Client: Which surface of the target, a putative bacterial quinol monooxygenase, does my nanobody cover?

Target: MSSDNQAITVLGQVRAKARHEADVRAGLQALIEPARLESGCISYEMFEDVEHTGSFYFVEEWESQSALHLHVKRLQPHMNKILPMLSQQLQISVIRPPE

Starting nanobody: QVQLQESGGGLVQAGGSLRLSCAASGYTISNLNIGWYRQAPGKEREFVAAIYTLDITFYADSVKGRFTISRDNAKNTVYLQMNSLKPEDTAVYYCAANIILDLDKTYWGQGTQVTVSS

Here is the predicted structure of the unmutated complex.
Amino acid sequence: MSSDNQAITVLGQVRAKARHEADVRAGLQALIEPARLESGCISYEMFEDVEHTGSFYFVEEWESQSALHLHVKRLQPHMNKILPMLSQQLQISVIRPPE
Amino acid sequence: QVQLQESGGGLVQAGGSLRLSCAASGYTISNLNIGWYRQAPGKEREFVAAIYTLDITFYADSVKGRFTISRDNAKNTVYLQMNSLKPEDTAVYYCAANIILDLDKTYWGQGTQVTVSS
Repeated sequence: MSSDNQAITVLGQVRAKARHEADVRAGLQALIEPARLESGCISYEMFEDVEHTGSFYFVEEWESQSALHLHVKRLQPHMNKILPMLSQQLQISVIRPPE
Repeated sequence: QVQLQESGGGLVQAGGSLRLSCAASGYTISNLNIGWYRQAPGKEREFVAAIYTLDITFYADSVKGRFTISRDNAKNTVYLQMNSLKPEDTAVYYCAANIILDLDKTYWGQGTQVTVSS
């Protein structure tokens, strides 16, 4: 395992149930500014799929694995409201630039 | 493809504990997003818990503090430890997996019945 001092890039993927797209979009959008203010957040960007309304992507950078884990802990109460409105499992992946 | 086999369900008194297992084959669990769902008769299937890379976990409000999801990569297995069980936890429990970066196909286990008597 890499040291905890390495920056981590995360891809999140979220797909809303039909009729819940606006609620999910709004709920996810509300997370952006607070996340950007968290200690250890390098960047936090949200995108919507141009071909699939209600499909959202997050590209996030965190200074460390510890910073990411703290963010996830703070995220839990907000995601609990959103999770029932999703049509697919929430997806979280760690990614990096190719070498 | 990915095959999931659940075990550990059964009948238990309220306040008791059970441990569910979801054994994966055909793919390593480190490349899967794995979650537990449950469905009671006449109700929609609902999210229970999920485990992701870096041991990131999410729990439904109804089970938080009572259930713990974990994994053992050596056994290619995900567990759901269920403590302080309540009659409202009675349901068929399913594990589900998606291959990382693939939202188009979800693999499901056969389900295991959990019944909590008062």

Consultant: It covers a helical stretch from Gln65 to Leu83, a loop from Gln88 to Leu90, and the strand that follows. The nanobody's CDR2 lies between helices and strand, while CDR1 and CDR3 meet the target's glutamines around the loop. Numbering is sequential along each chain, with no antibody scheme. All structures and outcomes here are computed, and none is confirmed by experiment.

Client: If a variant with Asn98Asp and Leu103Ile in CDR3 were built, would it be expected to outbind the starting design?

Consultant: Probably not; it is predicted to fall short. Asp98 keeps the hydrogen bond to the target's Gln89, but Ile103 leaves the target's Gln91 for Gln13 and Arg15, and the binder's Thr106 loses its hydrogen bond to Gln88. Either substitution could be responsible. The starting design remains the current lead.

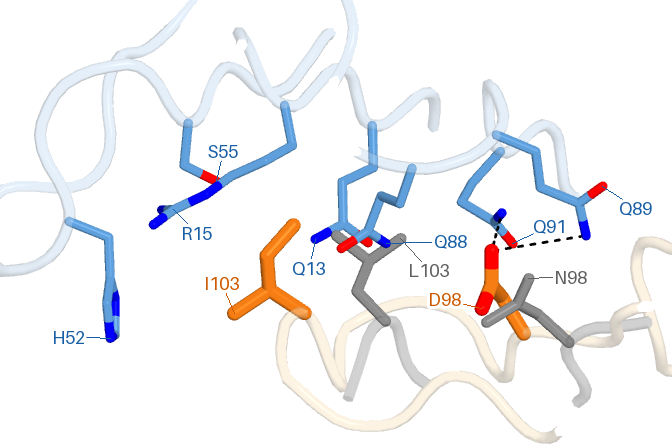
Asn98Asp and Leu103Ile near the target's Gln13, Arg15, Gln89 and Gln91, with old side chains gray, new ones orange and target residues blue. In every panel, a dashed line is a polar contact in that particular model; the text goes by what most predictions agree on, which may be fewer bonds.

Client: I'm curious whether Asn33Thr in CDR1, with Asn98Tyr, leaves the target more firmly bound in the model.

Consultant: No, less firmly. The original asparagines hydrogen-bond to the target's Gln91 and Gln89, respectively. The variant has no reliable placement, so its contacts cannot tell us which substitution matters.

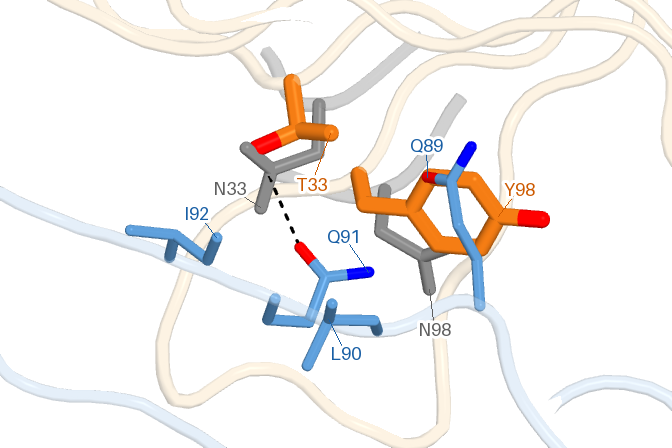
Asn33Thr and Asn98Tyr near the target's Gln89 and Gln91.

Client: Are Tyr52Val and Ile56Thr, both in CDR2, expected to increase affinity?

Consultant: No; a large decrease is expected. Tyr52 lies against the target's Leu90, Gln91 and Ile92 and hydrogen-bonds to the Leu90 backbone, while Ile56 contacts Leu68, Val72 and Ile92. The binding mode becomes uncertain, plausibly because smaller side chains cover this greasy patch poorly.

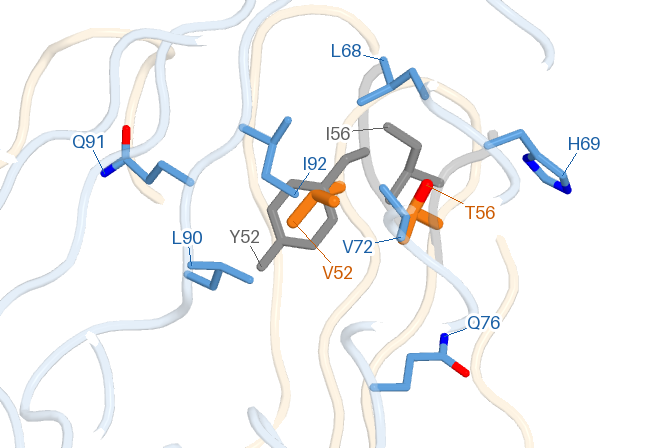
Tyr52Val and Ile56Thr with the target's Leu68, Val72, Leu90 and Ile92.

Client: Does Ile34Phe in CDR1, with Ala97Asp in CDR3, hurt or help predicted binding?

Consultant: It hurts badly. Both original residues only graze the target's Gln89, and the variant finds no convincing position. Added bulk or charge may disturb the nanobody's own fold, though the contacts cannot establish that.

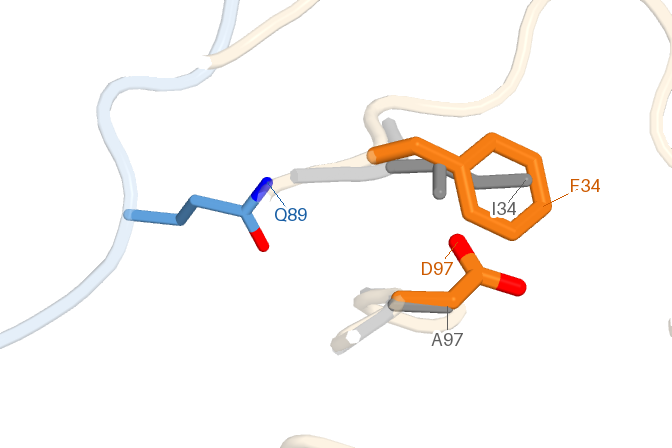
Ile34Phe and Ala97Asp with the target's Gln89.

Client: How does Ile56Thr alone affect the computed favorability of binding?

Consultant: It goes down sharply, again with no dependable arrangement of the complex. Threonine is branched like isoleucine, but shorter and bearing a hydroxyl. That seems a poor match for the target's nonpolar Leu68, Val72 and Ile92.

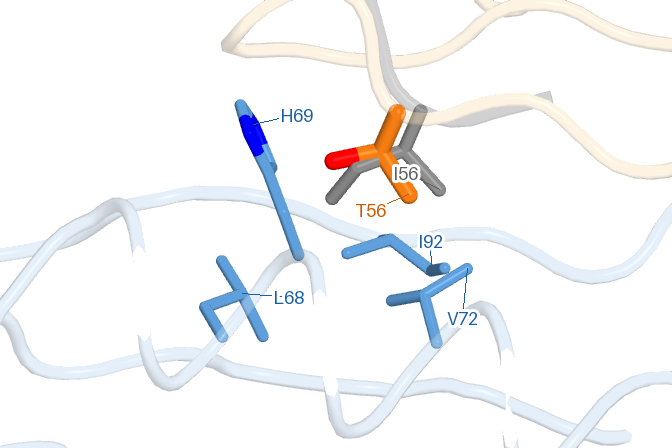
Ile56Thr with the target's Leu68, Val72 and Ile92.

Client: Would a Leu54Tyr variant, in CDR2, be predicted to beat the current lead?

Consultant: Probably not; they'd be about even. Tyrosine keeps leucine's contacts with the target's Gln65 and Val94 and the backbone hydrogen bond to His69, and also reaches Ile8. There seems to be room for a ring but little reward, so Leu54 stays.

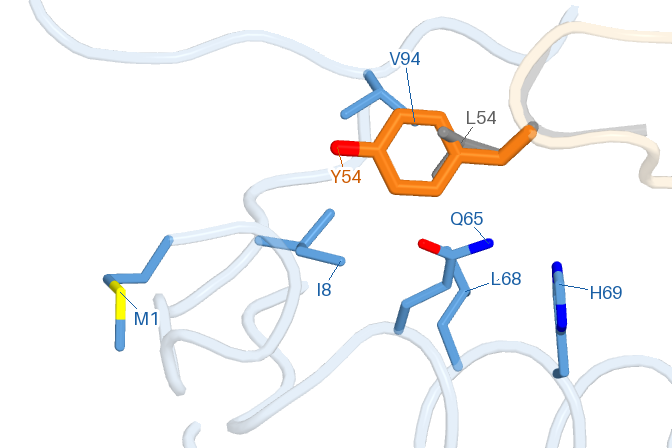
Leu54Tyr with the target's Ile8, Gln65, His69 and Val94.

Client: Do Asp55Tyr and Phe58Lys in CDR2 leave the target more firmly held in the model?

Consultant: No, far less firmly. Asp55 has no lasting contact, but Phe58 nestles among the target's Val72, Gln76, Met79, Leu83, Leu90 and Ile92. The variant's placement is unresolved. A charge in that largely hydrophobic pocket is the likelier cause, although the substitutions are not separated.

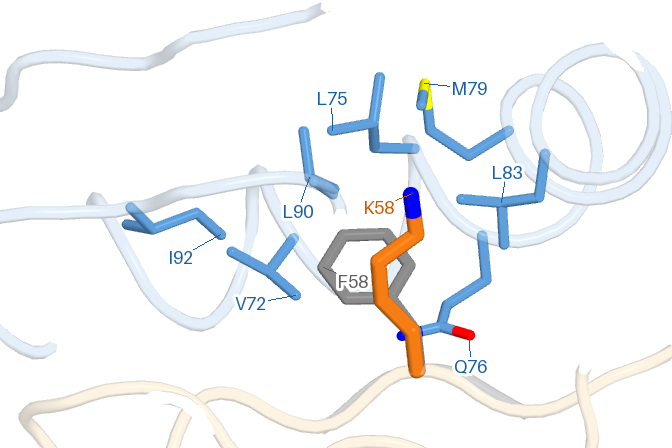
Phe58Lys, laid onto the earlier design's pose, among the target's Val72, Met79, Leu83, Leu90 and Ile92.

Client: Is Ile34Ser, together with Thr106Tyr in CDR3, expected to raise affinity?

Consultant: No; a decrease is expected. Position 34 still only brushes the target's Gln89, while Tyr106 loses threonine's hydrogen bond to Gln88. The binder's Leu101 gains contact with the target's Ser93. The lost bond may matter, but so may shrinking residue 34.

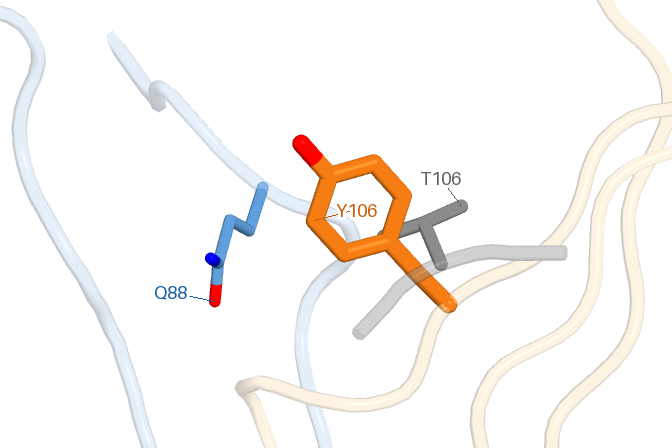
Thr106Tyr beside the target's Gln88.

Client: Tell me whether Thr53Ser with Phe58Met, both in CDR2, hurts or helps predicted binding.

Consultant: It helps, and this variant becomes the current lead. Serine, like threonine, just skims the target's Ile92, Ser93 and Val94. Met58 keeps Gln76, Met79 and Leu90 while giving up Val72, Leu83 and Ile92, and the binder's Ile56 gains His69. A flexible hydrophobic chain or a smaller residue 53 may let CDR2 settle better; neither earns the credit alone.

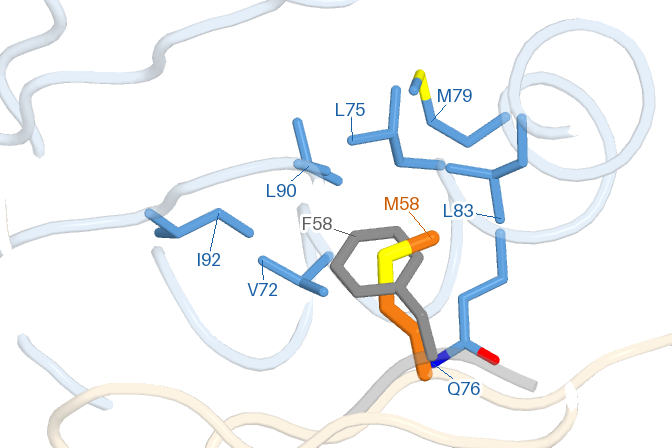
Phe58Met among the target's Val72, Gln76, Met79, Leu83, Leu90 and Ile92.

Client: What does Asn98Phe do to the modelled favorability of binding?

Consultant: It goes down. The ring touches the target's Gln89 and Gln91 but cannot replace asparagine's hydrogen bond to Gln89. The binder's Gly35 also loses its backbone bond to Gln89, and Leu103 leaves the target's Arg15. This polar spot appears to suit a small amide.

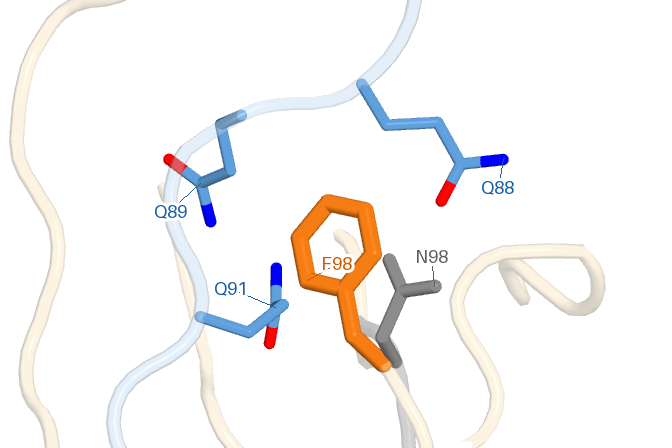
Asn98Phe with the target's Gln88, Gln89 and Gln91.

Client: Would Tyr59Leu, in CDR2, be expected to outbind the current lead?

Consultant: Probably not; they'd be roughly level. Either residue hydrogen-bonds to the target's Gln76 and Asn80 through its backbone, which presumably explains why the side chain matters little. Tyr59 stays.

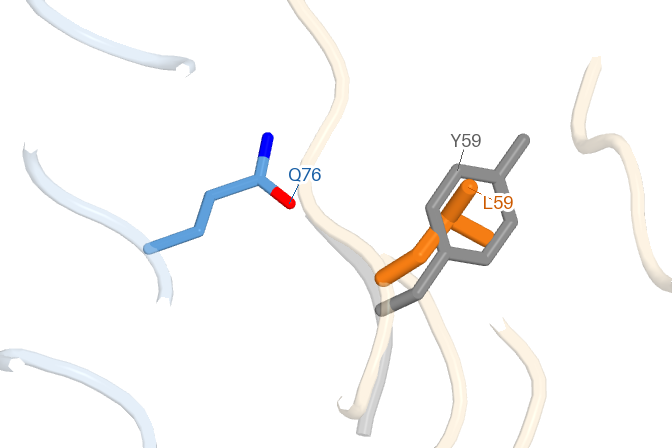
Tyr59Leu near the target's Gln76.

Client: I wonder whether Ile99Phe in CDR3 gives a firmer predicted grip.

Consultant: No, a looser one. Both residues have only glancing contact with the target's Gln91. The binder's Asn33 gains a backbone bond to Gln89, while Leu103 loses the target's Arg15. The ring may shift CDR3, but these contacts give no clear explanation.

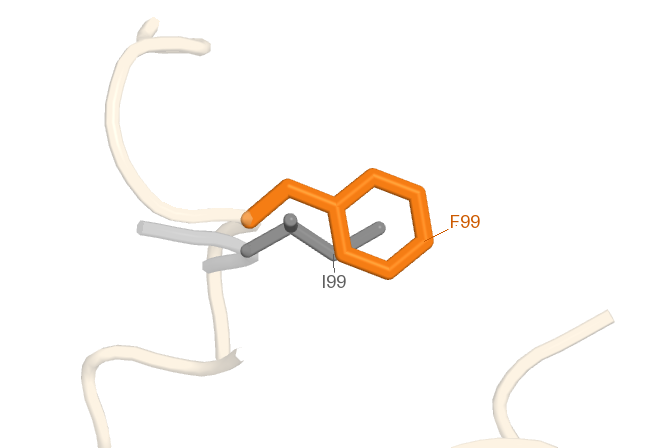
Ile99Phe, with no target residue close enough to be drawn.

Client: Is Tyr52Leu expected to increase affinity?

Consultant: No; a large decrease is expected. Leucine retains only the target's Ile92, losing contact with Leu90 and Gln91 and the hydrogen bond to the Leu90 backbone. The binder's Asn98 also loses its bond to Gln89, and new contacts from Asn33, Ile100 and Leu103 do not compensate. Hydrophobicity alone seems insufficient without the ring's reach.

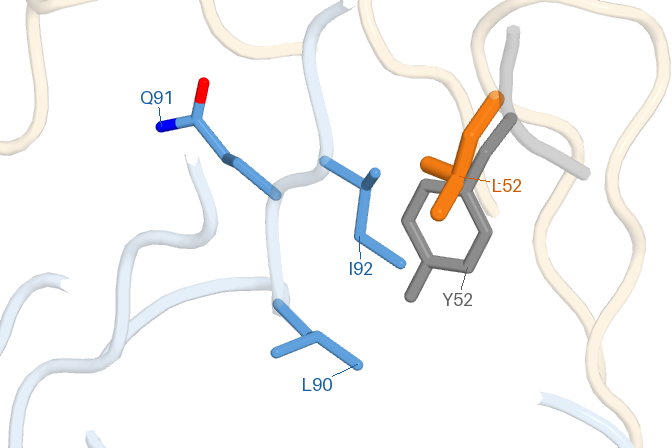
Tyr52Leu with the target's Leu90, Gln91 and Ile92.

Client: Does Ile34Phe with Ser53Ile hurt or help binding in the model?

Consultant: It hurts greatly. Phe34 remains marginal to the interface, while Ile53 presses against the target's Val94. The binder's Tyr59 loses its bond to Gln76, and Leu103 leaves Arg15 and Gln91. Gains elsewhere, including a salt bridge from the binder's Glu44 to the target's Lys17, do not rescue it.

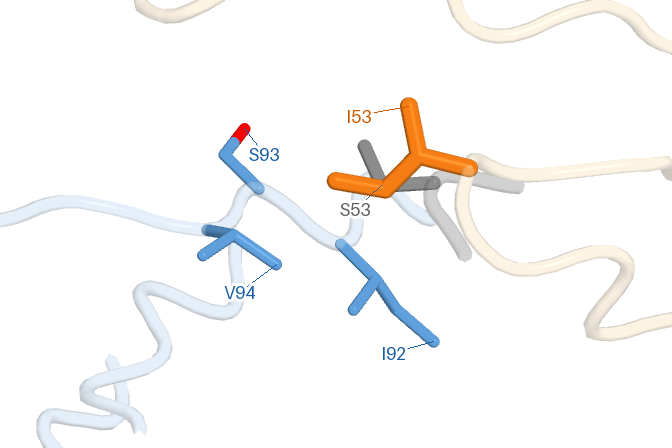
Ser53Ile beside the target's Ile92, Ser93 and Val94.

Client: How is the computed favorability of binding affected by Ser53Ile alone?

Consultant: It drops steeply, even without Phe34. Where serine skims the strand, isoleucine rests against the target's Ser93 and Val94. The binder's Asn33 gains a backbone bond to Gln89, and Leu103 again loses Arg15. I infer that this tight spot suits a small polar residue, and that extra bulk displaces the binder.

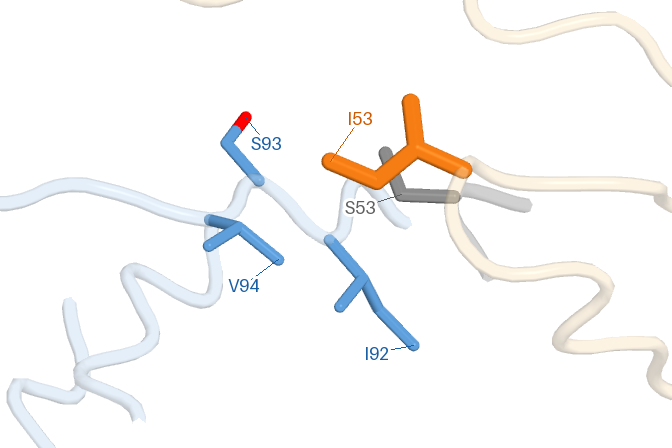
Ser53Ile as a single substitution, with the target's Ile92, Ser93 and Val94.

Client: If Ile56Asp were built, would you expect it to beat the current lead?

Consultant: Probably not; it is predicted to fall far short. Ile56 sits against the target's Leu68, His69, Val72 and Ile92, whereas the variant has no trustworthy placement. Burying a carboxylate there is likely costly, consistent with the threonine result.

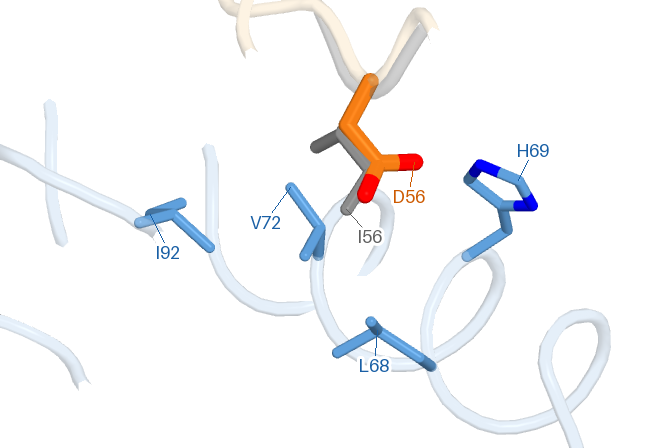
Ile56Asp, laid onto the earlier design's pose, with the target's Leu68, His69, Val72 and Ile92.

Client: Does Leu101Tyr in CDR3 leave the target more firmly bound in the prediction?

Consultant: No, less firmly. Leucine lightly brushes the target's Leu11, Gln13, Gln91 and Ser93. Tyrosine makes fuller contact with Leu11 and Ser93 and adds a backbone hydrogen bond to Gln91. Those apparent gains leave the decline unexplained.

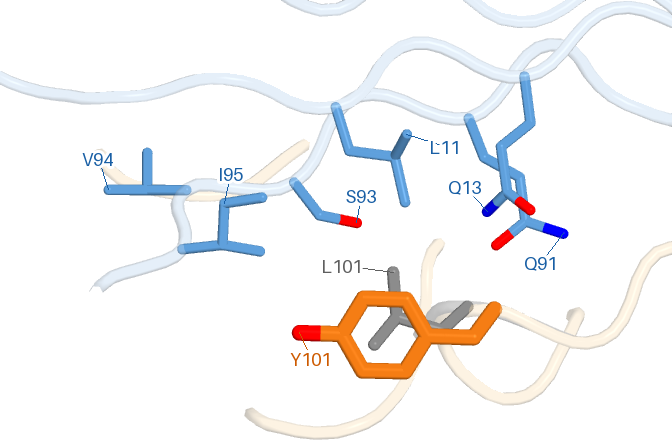
Leu101Tyr with the target's Leu11, Gln13, Gln91 and Ser93.

Client: Are Tyr52Thr and Ile56Pro expected to raise affinity?

Consultant: No; a large decrease is expected, and the binding mode is undetermined. Threonine probably cannot cover the target's Leu90 to Ile92 as tyrosine does. Proline may both bend CDR2 and leave the target's Leu68 and Val72 uncovered. Either could suffice.

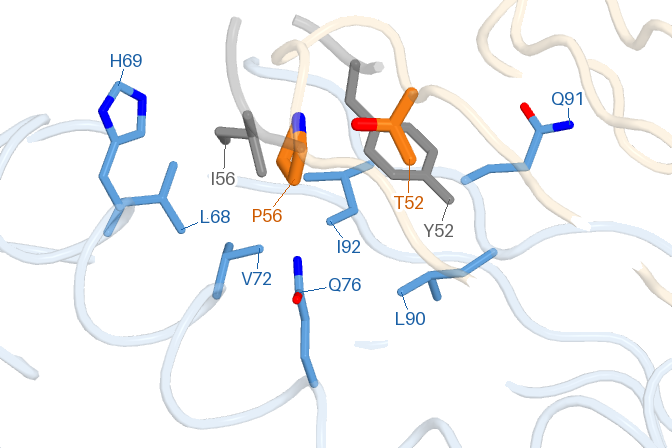
Tyr52Thr and Ile56Pro with the target's Leu68, Val72, Leu90 and Ile92.

Client: Does Asn33Thr alone hurt or help predicted binding?

Consultant: It helps, and is carried forward. Threonine keeps the hydrogen bond to the target's Gln91 and shifts its packing from Gln91 to Gln89. The binder's Ser53 settles against Ser93, although Tyr52 loses its bond to the Leu90 backbone. A compact hydroxyl-bearing residue seems to fit well between the glutamines. That casts suspicion on Asn98Tyr in the earlier pair, though the background differed.

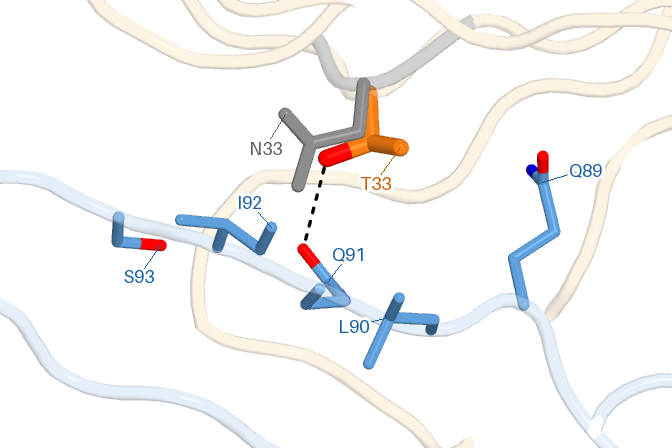
Asn33Thr with the target's Gln89, Leu90, Gln91 and Ser93.

Client: Which design comes out best overall?

Consultant: The one carrying Asn33Thr, Thr53Ser and Phe58Met. It is predicted to bind far better than the start, with moderate confidence in its modelled interface.

Final nanobody: QVQLQESGGGLVQAGGSLRLSCAASGYTISNLTIGWYRQAPGKEREFVAAIYSLDITMYADSVKGRFTISRDNAKNTVYLQMNSLKPEDTAVYYCAANIILDLDKTYWGQGTQVTVSS

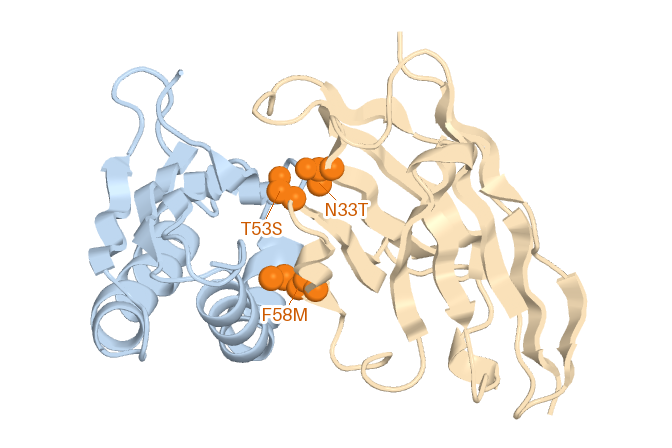
The whole final complex, with the target pale blue, the binder pale orange and side chains differing from the start as orange spheres.

Client: What does this target want from a binder?

Consultant: The predictions favor hydrophobic CDR2 side chains between the helices and strand: Ile56 against the target's Leu68 and Val72, Met58 against Met79 and Leu90, and the Tyr52 ring across Leu90 to Ile92. That ring's coverage seems more important than its hydrogen bond, which the best design lacks. Position 53 does best small and polar, while 54 and 59 accept leucine or tyrosine.

Around the target's Gln88, Gln89 and Gln91, they favor compact hydrogen-bonding residues: Thr33, Asn98 and probably Thr106. In the final model, CDR3 also bonds to Gln91 through its backbone, and its Leu103 and Asp104 meet the target's Arg15, the aspartate through a salt bridge.

They argue against polar residues at 56, smaller residues at 52, bulk at 53, aromatic rings at 98, 99 and 101, and probably charge at 58. Extra contacts alone are no reason to expect tighter binding.